Nanobody substitutions against a Flavobacteriales HTH protein

The target is an HTH cro/C1-type domain-containing protein from Flavobacteriales. The site is a mostly helical surface where aromatic side chains lie among charged and polar ones.

Target sequence: MFTQEEIKGFKDELPLKGIQMIKSRTGISRPTIYKFLEGEEIRLHLAEKIWKEGWLIIQEMKEKRAELKRHAEEVLNKEY

Starting nanobody (VHH): QVQLVESGGGLVRTGGSLRLSCAASGSGVNTKIVKWYRQAPGLQREWIATILGPGPTIYASSVEGRFTGSRENEETVYLYLNNLEPEDTAVYYCEVWSDSDETYYWGQGTQVTVSS

Co-folded model of the target and the binder:
Amino acid sequence: MFTQEEIKGFKDELPLKGIQMIKSRTGISRPTIYKFLEGEEIRLHLAEKIWKEGWLIIQEMKEKRAELKRHAEEVLNKEY
Amino acid sequence: QVQLVESGGGLVRTGGSLRLSCAASGSGVNTKIVKWYRQAPGLQREWIATILGPGPTIYASSVEGRFTGSRENEETVYLYLNNLEPEDTAVYYCEVWSDSDETYYWGQGTQVTVSS
Repeated sequence: MFTQEEIKGFKDELPLKGIQMIKSRTGISRPTIYKFLEGEEIRLHLAEKIWKEGWLIIQEMKEKRAELKRHAEEVLNKEY
Repeated sequence: QVQLVESGGGLVRTGGSLRLSCAASGSGVNTKIVKWYRQAPGLQREWIATILGPGPTIYASSVEGRFTGSRENEETVYLYLNNLEPEDTAVYYCEVWSDSDETYYWGQGTQVTVSS
């Protein structure tokens, strides 16, 4: 089971389109994903899928932001 | 500075068990996601498990049912290796993200050797 504090931390870390990305990866409906985020009970295997894919999405976005930042720094450090 | 140390490896017979530890410390260390990899001689590194903060561990199919991840605290996670086979012989590494440095860190690894 996930605590309300754990769910809040998950919500706060999700990127802007996080819910759509979870839906695309899991096939779980948006109403069910919203129920999970609101702390309402849903079936355990659905909650676990949302949690797994959500944290993977969060980490992937961190990786992409870091890569873009490094690329931008390389471009800016070259004299034109 | 991130410090990351794997430990708990050793020599064990087929069917045996080991507990690996990953201890991570330093500013910006984010242990909400800890990944385990292994590398056998002459092969590429293989992802084997992802330990989420709270929540279930994700496993590669090659180890599912035999390996179990757990978290002791925010700095230390374990990987329990059960029913070991010679094909599990490898150096085992954990990987941790640093929010401060915006990159991954790896330790030196811990050797697991499984004899028949």

All structures and binding changes here are computed predictions, not laboratory measurements. Numbering runs sequentially along each chain, not by an antibody scheme. Each design makes substitutions in the working design, the best nanobody so far.

The first design changes Ile58 to Pro in CDR2, and Asp99 to Thr and Glu102 to Asp in CDR3. Ile58 rests on target Lys52, while Asp99 and Glu102 form salt bridges with target Lys62 and Lys69. The predicted effect is negative. No reliable pose emerges, so disturbed charge pairing is only a possible cause.

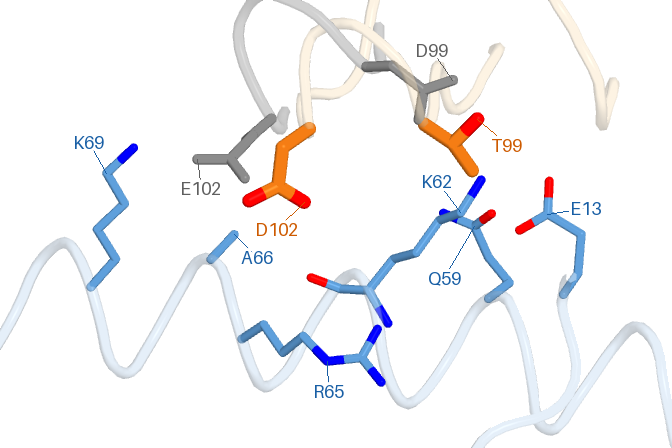
Glu102 to Asp and Asp99 to Thr on the earlier pose near target Lys62 and Lys69, with old side chains gray, new ones orange and target residues blue. These views use one predicted model apiece and draw its polar contacts as dashes; some don't hold up in repeat predictions, and the text doesn't count them.

Gly55 to Ile replaces a CDR2 residue that only grazes target Phe2 and Trp51. The modelled interface improves, and the substitution is kept. Isoleucine packs against target Phe2, Glu48, Trp51 and Lys52, probably burying surface that glycine leaves open.

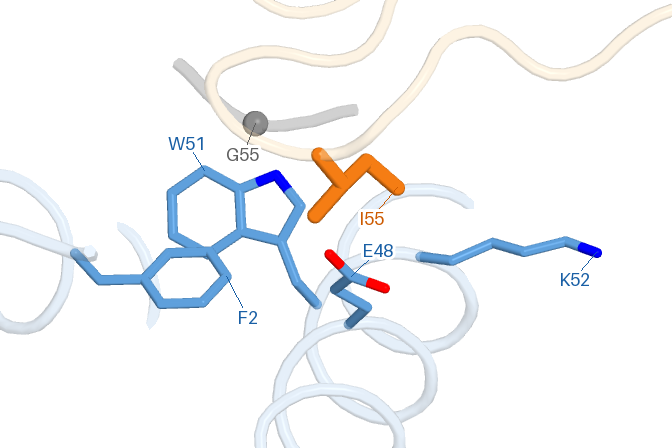
Gly55 to Ile among target Phe2, Glu48, Trp51 and Lys52.

Next come Leu52 to Trp and Pro56 to Asn in CDR2, with Trp97 to Gln in CDR3. Leu52 lies against target Lys52 and Trp55, Pro56 against target Glu48, and Trp97 across target Gln59, Lys62, Glu63 and Ala66. The design comes out far behind in the prediction. It cannot be placed with confidence, and the three effects cannot be separated.

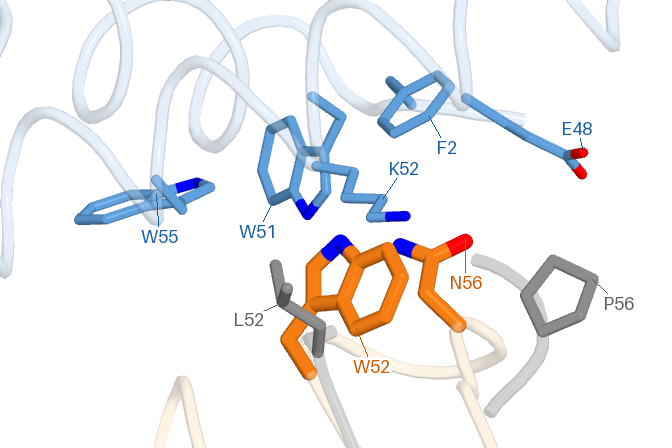
Leu52 to Trp and Pro56 to Asn on the earlier pose, near target Glu48, Lys52 and Trp55.

Trp97 to Glu alone alters the side chain spanning the target helix from Gln59 to Ala66. It is predicted to be strongly deleterious. There is no dependable pose, but glutamate presumably cannot replace the broad indole face and may be repelled by target Glu63.

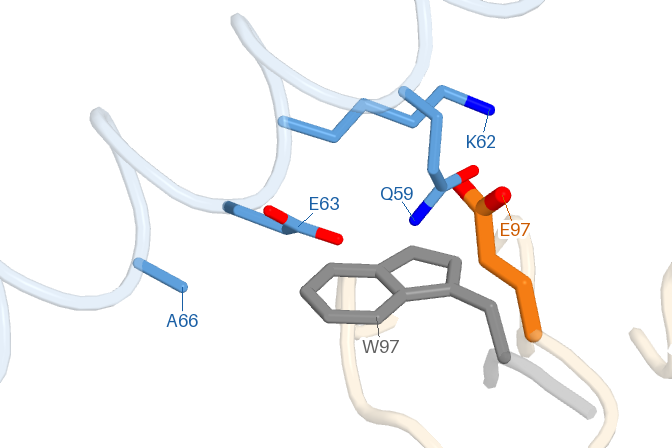
Trp97 to Glu on the earlier pose, facing target Gln59, Lys62, Glu63 and Ala66.

Another design combines Ile55 to Gly, Pro56 to Leu and Thr103 to Asp. Ile55 covers the patch around target Trp51, Pro56 meets target Glu48, and Thr103 in CDR3 has no consistent partner. The set is predicted to destabilize the complex. In a shifted pose, Leu56 reaches target Trp51, Lys52 and Trp55, and Asp103 pairs with target Arg70. These gains apparently fail to offset the packing lost at binder positions 52 and 55.

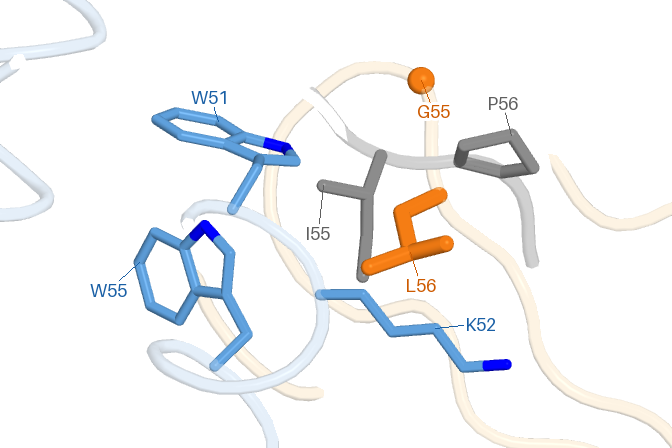
Ile55 to Gly and Pro56 to Leu near target Trp51, Lys52 and Trp55, with the old binder laid onto the new pose.

Leu52 to Ile reshapes a residue that touches target Lys52 and Trp55 and makes a backbone hydrogen bond to target Trp51. This is predicted to be beneficial and enters the working design. Isoleucine retains those contacts and adds target Leu56, suggesting that branching nearer the backbone fits this surface better.

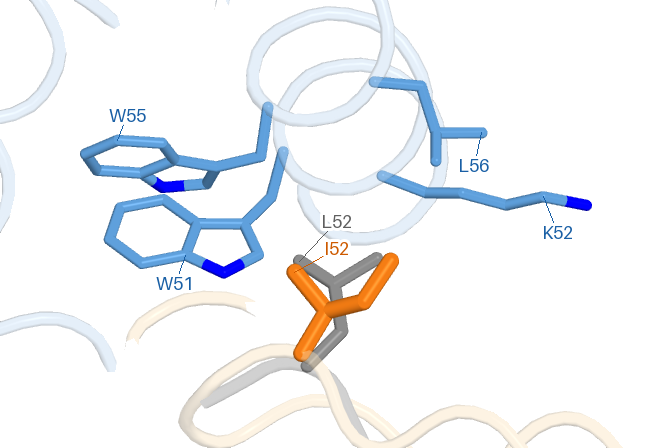
Leu52 to Ile beside target Trp51, Lys52, Trp55 and Leu56.

Pro54 to Leu, Ile58 to Asn and Tyr104 to Ala are tried together. In CDR2, Pro54 sits on target Phe2 and Trp51, and Ile58 on target Lys52; in CDR3, Tyr104 hydrogen-bonds to target Gln59 and Glu63. The modelled interface deteriorates sharply, leaving no trustworthy pose. Losing the tyrosine ring and hydroxyl is one plausible cause.

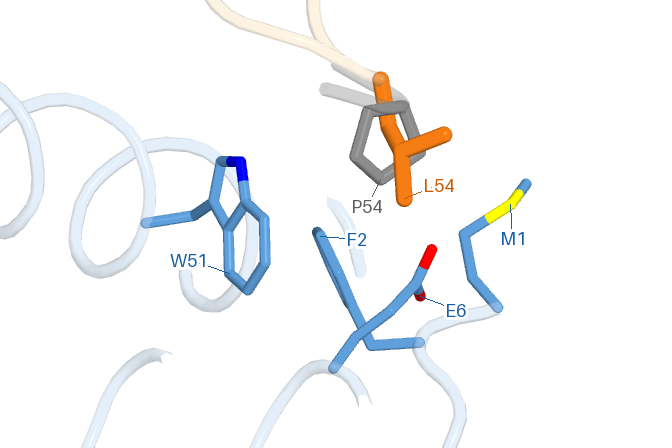
Pro54 to Leu near target Phe2, Glu6 and Trp51.

Pro54 to Ser puts a small polar residue where the proline ring meets target Phe2 and Trp51. It comes out behind in the prediction. Serine hardly reaches the target, and binder Ile52 loses its backbone hydrogen bond to target Trp51. This aromatic patch seems to need more nonpolar bulk.

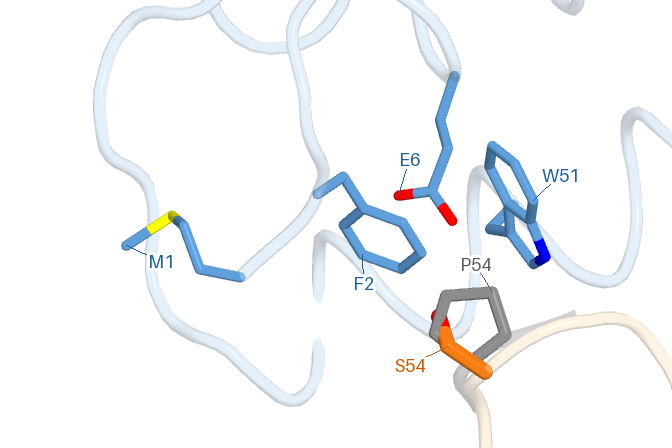
Pro54 to Ser near target Phe2, Glu6 and Trp51.

The next design has Ile52 to Leu, Ile58 to Val and Tyr104 to Phe. Both isoleucines contact target Lys52, Ile52 also reaches target Leu56, and the tyrosine bonds to target Gln59 and Glu63. The predicted effect is negative. Leu52 loses target Leu56, Val58 only brushes target Lys52, and Phe104 packs on the helix without hydrogen bonds. Any of these losses could contribute.

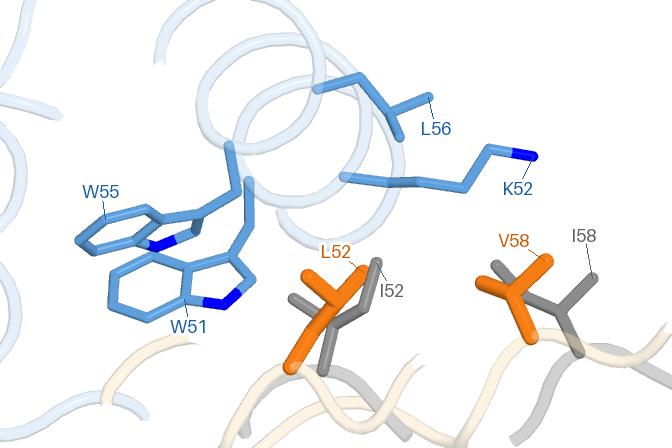
Ile52 to Leu and Ile58 to Val beside target Lys52, Trp55 and Leu56.

Ile55 to Pro exchanges the side chain nestled among target Phe2, Glu48, Trp51 and Lys52. The substitution is predicted to be deleterious. Proline retains only target Glu48, which neighboring binder Pro56 now loses. Its compact ring probably cannot cover the same area.

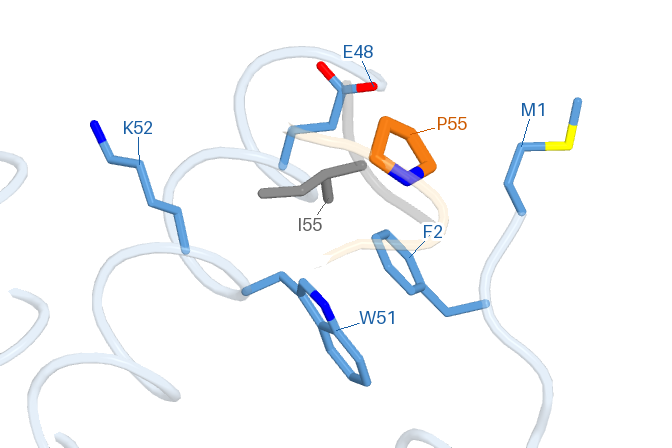
Ile55 to Pro among target Phe2, Glu48, Trp51 and Lys52.

Ile52 to Val, Ile55 to Phe and Tyr104 to His change the packing on the target from Glu48 to Leu56 and the hydrogen-bond partner of target Gln59 and Glu63. Together they are predicted to destabilize the complex greatly. The pose is too uncertain for contacts to explain why.

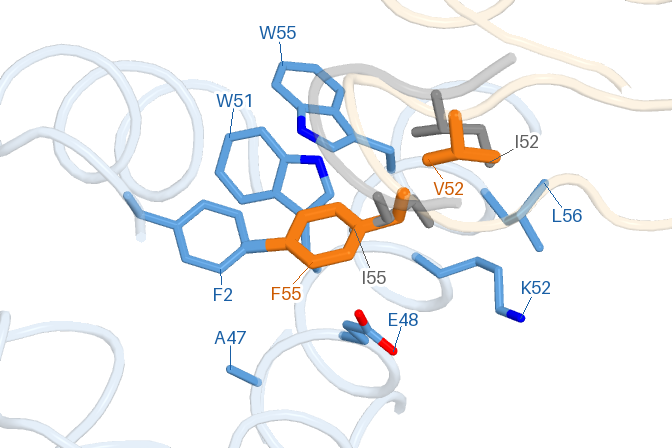
Ile55 to Phe and Ile52 to Val on the earlier pose, near target Phe2, Trp51 and Trp55.

Gly53 to His and Pro54 to Leu in CDR2 accompany Thr103 to Val. Gly53 skims target Trp51, Pro54 rests on target Phe2 and Trp51, and Thr103 makes no lasting contact. The design comes out ahead in the prediction, and all three are carried forward. His53 takes over from Ile52 the backbone hydrogen bond to target Trp51, Leu54 extends the packing to target Glu6, and Val103 just grazes target Arg70. Fuller coverage by CDR2 is a likely reason, though no substitution is isolated.

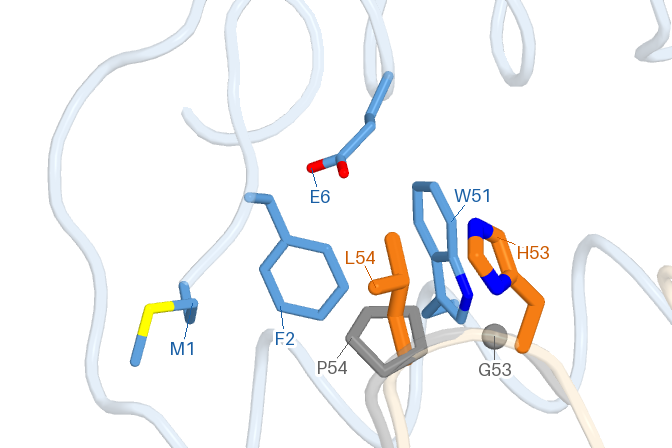
Pro54 to Leu and Gly53 to His beside target Phe2, Glu6 and Trp51.

Ile52 to Leu now alters, by itself, the residue against target Lys52, Trp55 and Leu56. The predicted effect is strongly negative. Leucine keeps only a faint contact with target Lys52, and binder Pro56 loses target Glu48. The gap between the isomers is wider than before, perhaps because the remodelled loop has less freedom to adjust.

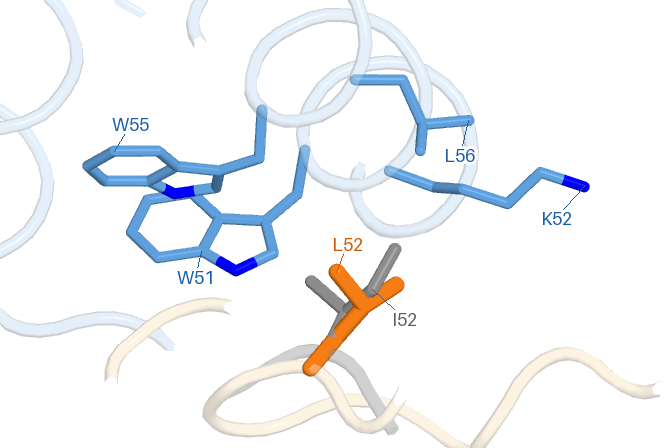
Ile52 to Leu beside target Trp51, Lys52, Trp55 and Leu56.

Ser98 to Asp adds a charge at a CDR3 position with no regular target partner. It is predicted to stabilize the complex and joins the working design. Aspartate has no regular partner either, so contacts do not explain the gain.

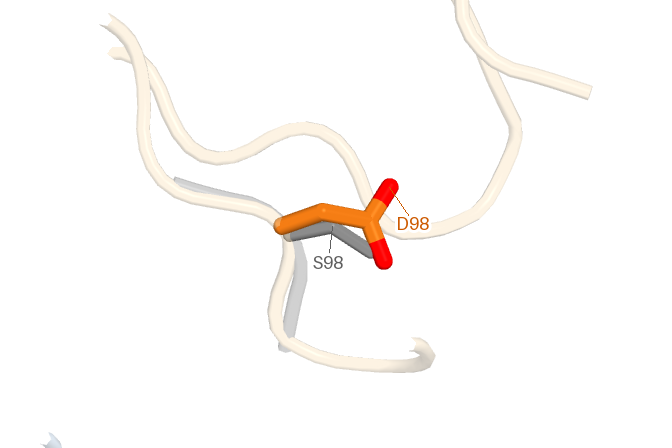
Ser98 to Asp, with no target residue close enough to draw.

Glu102 to Tyr replaces the acid that pairs with target Lys69 and makes a backbone hydrogen bond to target Arg70. The modelled interface deteriorates markedly. Tyrosine preserves the backbone bond and leans on target Ala66, but this packing seems a poor exchange for the salt bridge.

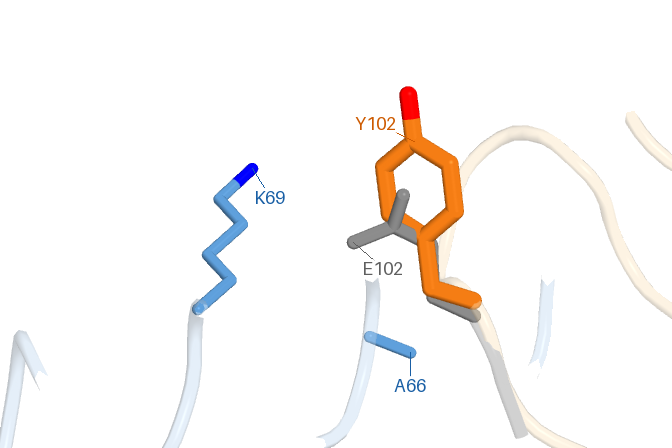
Glu102 to Tyr near target Ala66 and Lys69.

Leu54 to Met, Asp99 to Glu and Tyr104 to Ile follow. Leu54 covers target Phe2, Glu6 and Trp51, Asp99 pairs with target Lys62, and Tyr104 bonds to target Gln59 and Glu63. The combination is predicted to be highly deleterious, with no reliable pose. Isoleucine cannot supply the tyrosine's hydrogen bonds, though the other substitutions may also matter.

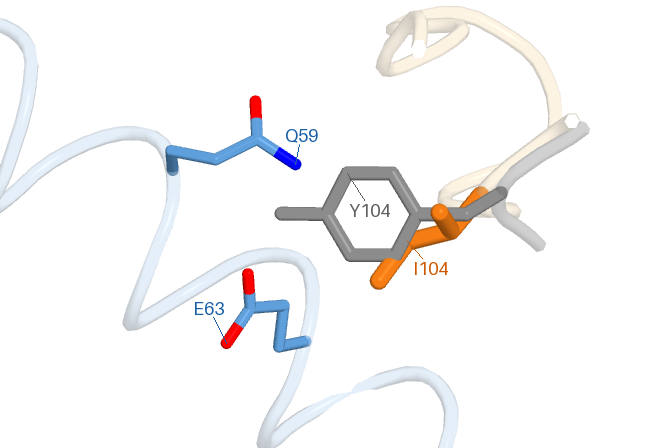
Tyr104 to Ile on the earlier pose, facing target Gln59 and Glu63.

Asp99 to Leu swaps the salt-bridge partner of target Lys62 for a nonpolar residue of similar shape. It falls far behind in the prediction. The nanobody adopts a different pose, with Leu99 against target Lys52 and Leu56, which suggests that the charge pair helps position CDR3 along the helix.

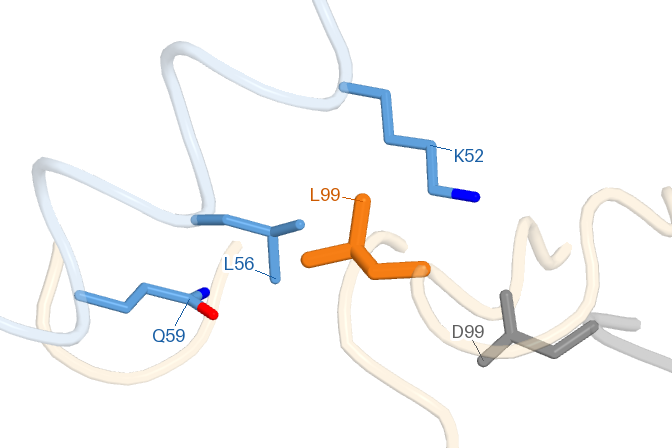
Asp99 to Leu near target Lys52, Leu56 and Gln59, with the old binder laid onto the new pose.

His53 to Gly, Leu54 to Pro and Ile55 to Gly restore the starting residues in the stretch that wraps target Phe2 and Trp51. The predicted effect is large and negative. Pro54 still meets both aromatics, but the glycines offer almost no contact, consistent with this patch needing substantial side chains.

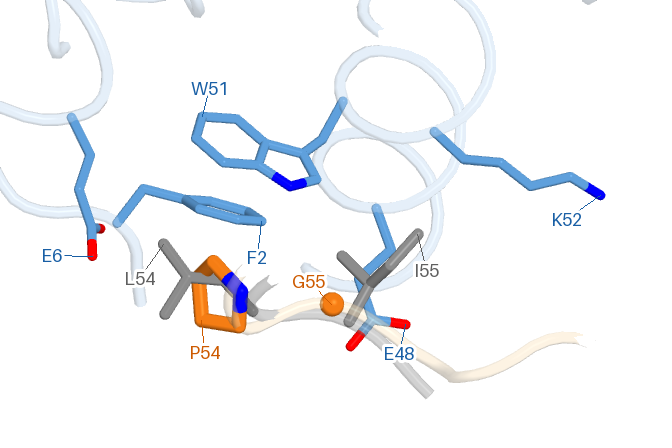
Leu54 to Pro and Ile55 to Gly near target Phe2, Glu6, Glu48 and Trp51.

The best design overall carries Leu52 to Ile, Gly53 to His, Pro54 to Leu, Gly55 to Ile, Ser98 to Asp and Thr103 to Val. It comes out far ahead of the start in the prediction, with a confidently modelled interface.

Final nanobody: QVQLVESGGGLVRTGGSLRLSCAASGSGVNTKIVKWYRQAPGLQREWIATIIHLIPTIYASSVEGRFTGSRENEETVYLYLNNLEPEDTAVYYCEVWDDSDEVYYWGQGTQVTVSS

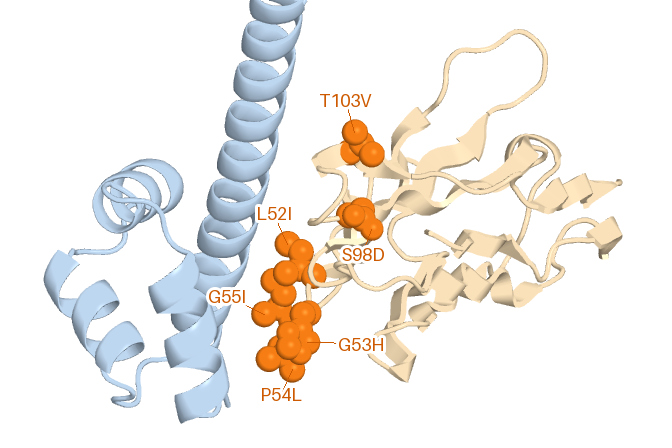
The final complex, with the target pale blue, the binder pale orange and side chains that differ from the start as orange spheres.

The predictions favor a CDR2 with aliphatic side chains of particular shapes: Ile52 against target Lys52, Trp55 and Leu56, and Leu54 and Ile55 over target Phe2 and Trp51. Both isoleucines are supported by single substitutions, whereas His53, Leu54 and Val103 are favored only as a group. In CDR3, the predictions favor the broad ring of Trp97 on the helix, acidic Asp99 and Glu102 opposite target Lys62 and Lys69, and Asp98 for reasons that remain unclear. Tyr104, bonded to target Gln59 and Glu63, looks worth keeping, as do binder Pro56 and Ile58, although none is changed alone. The substitutions to avoid, on these predictions, are leucine at binder position 52, serine at 54, glycine or proline at 55, a polar replacement for Trp97, and any that give up a CDR3 salt bridge for packing.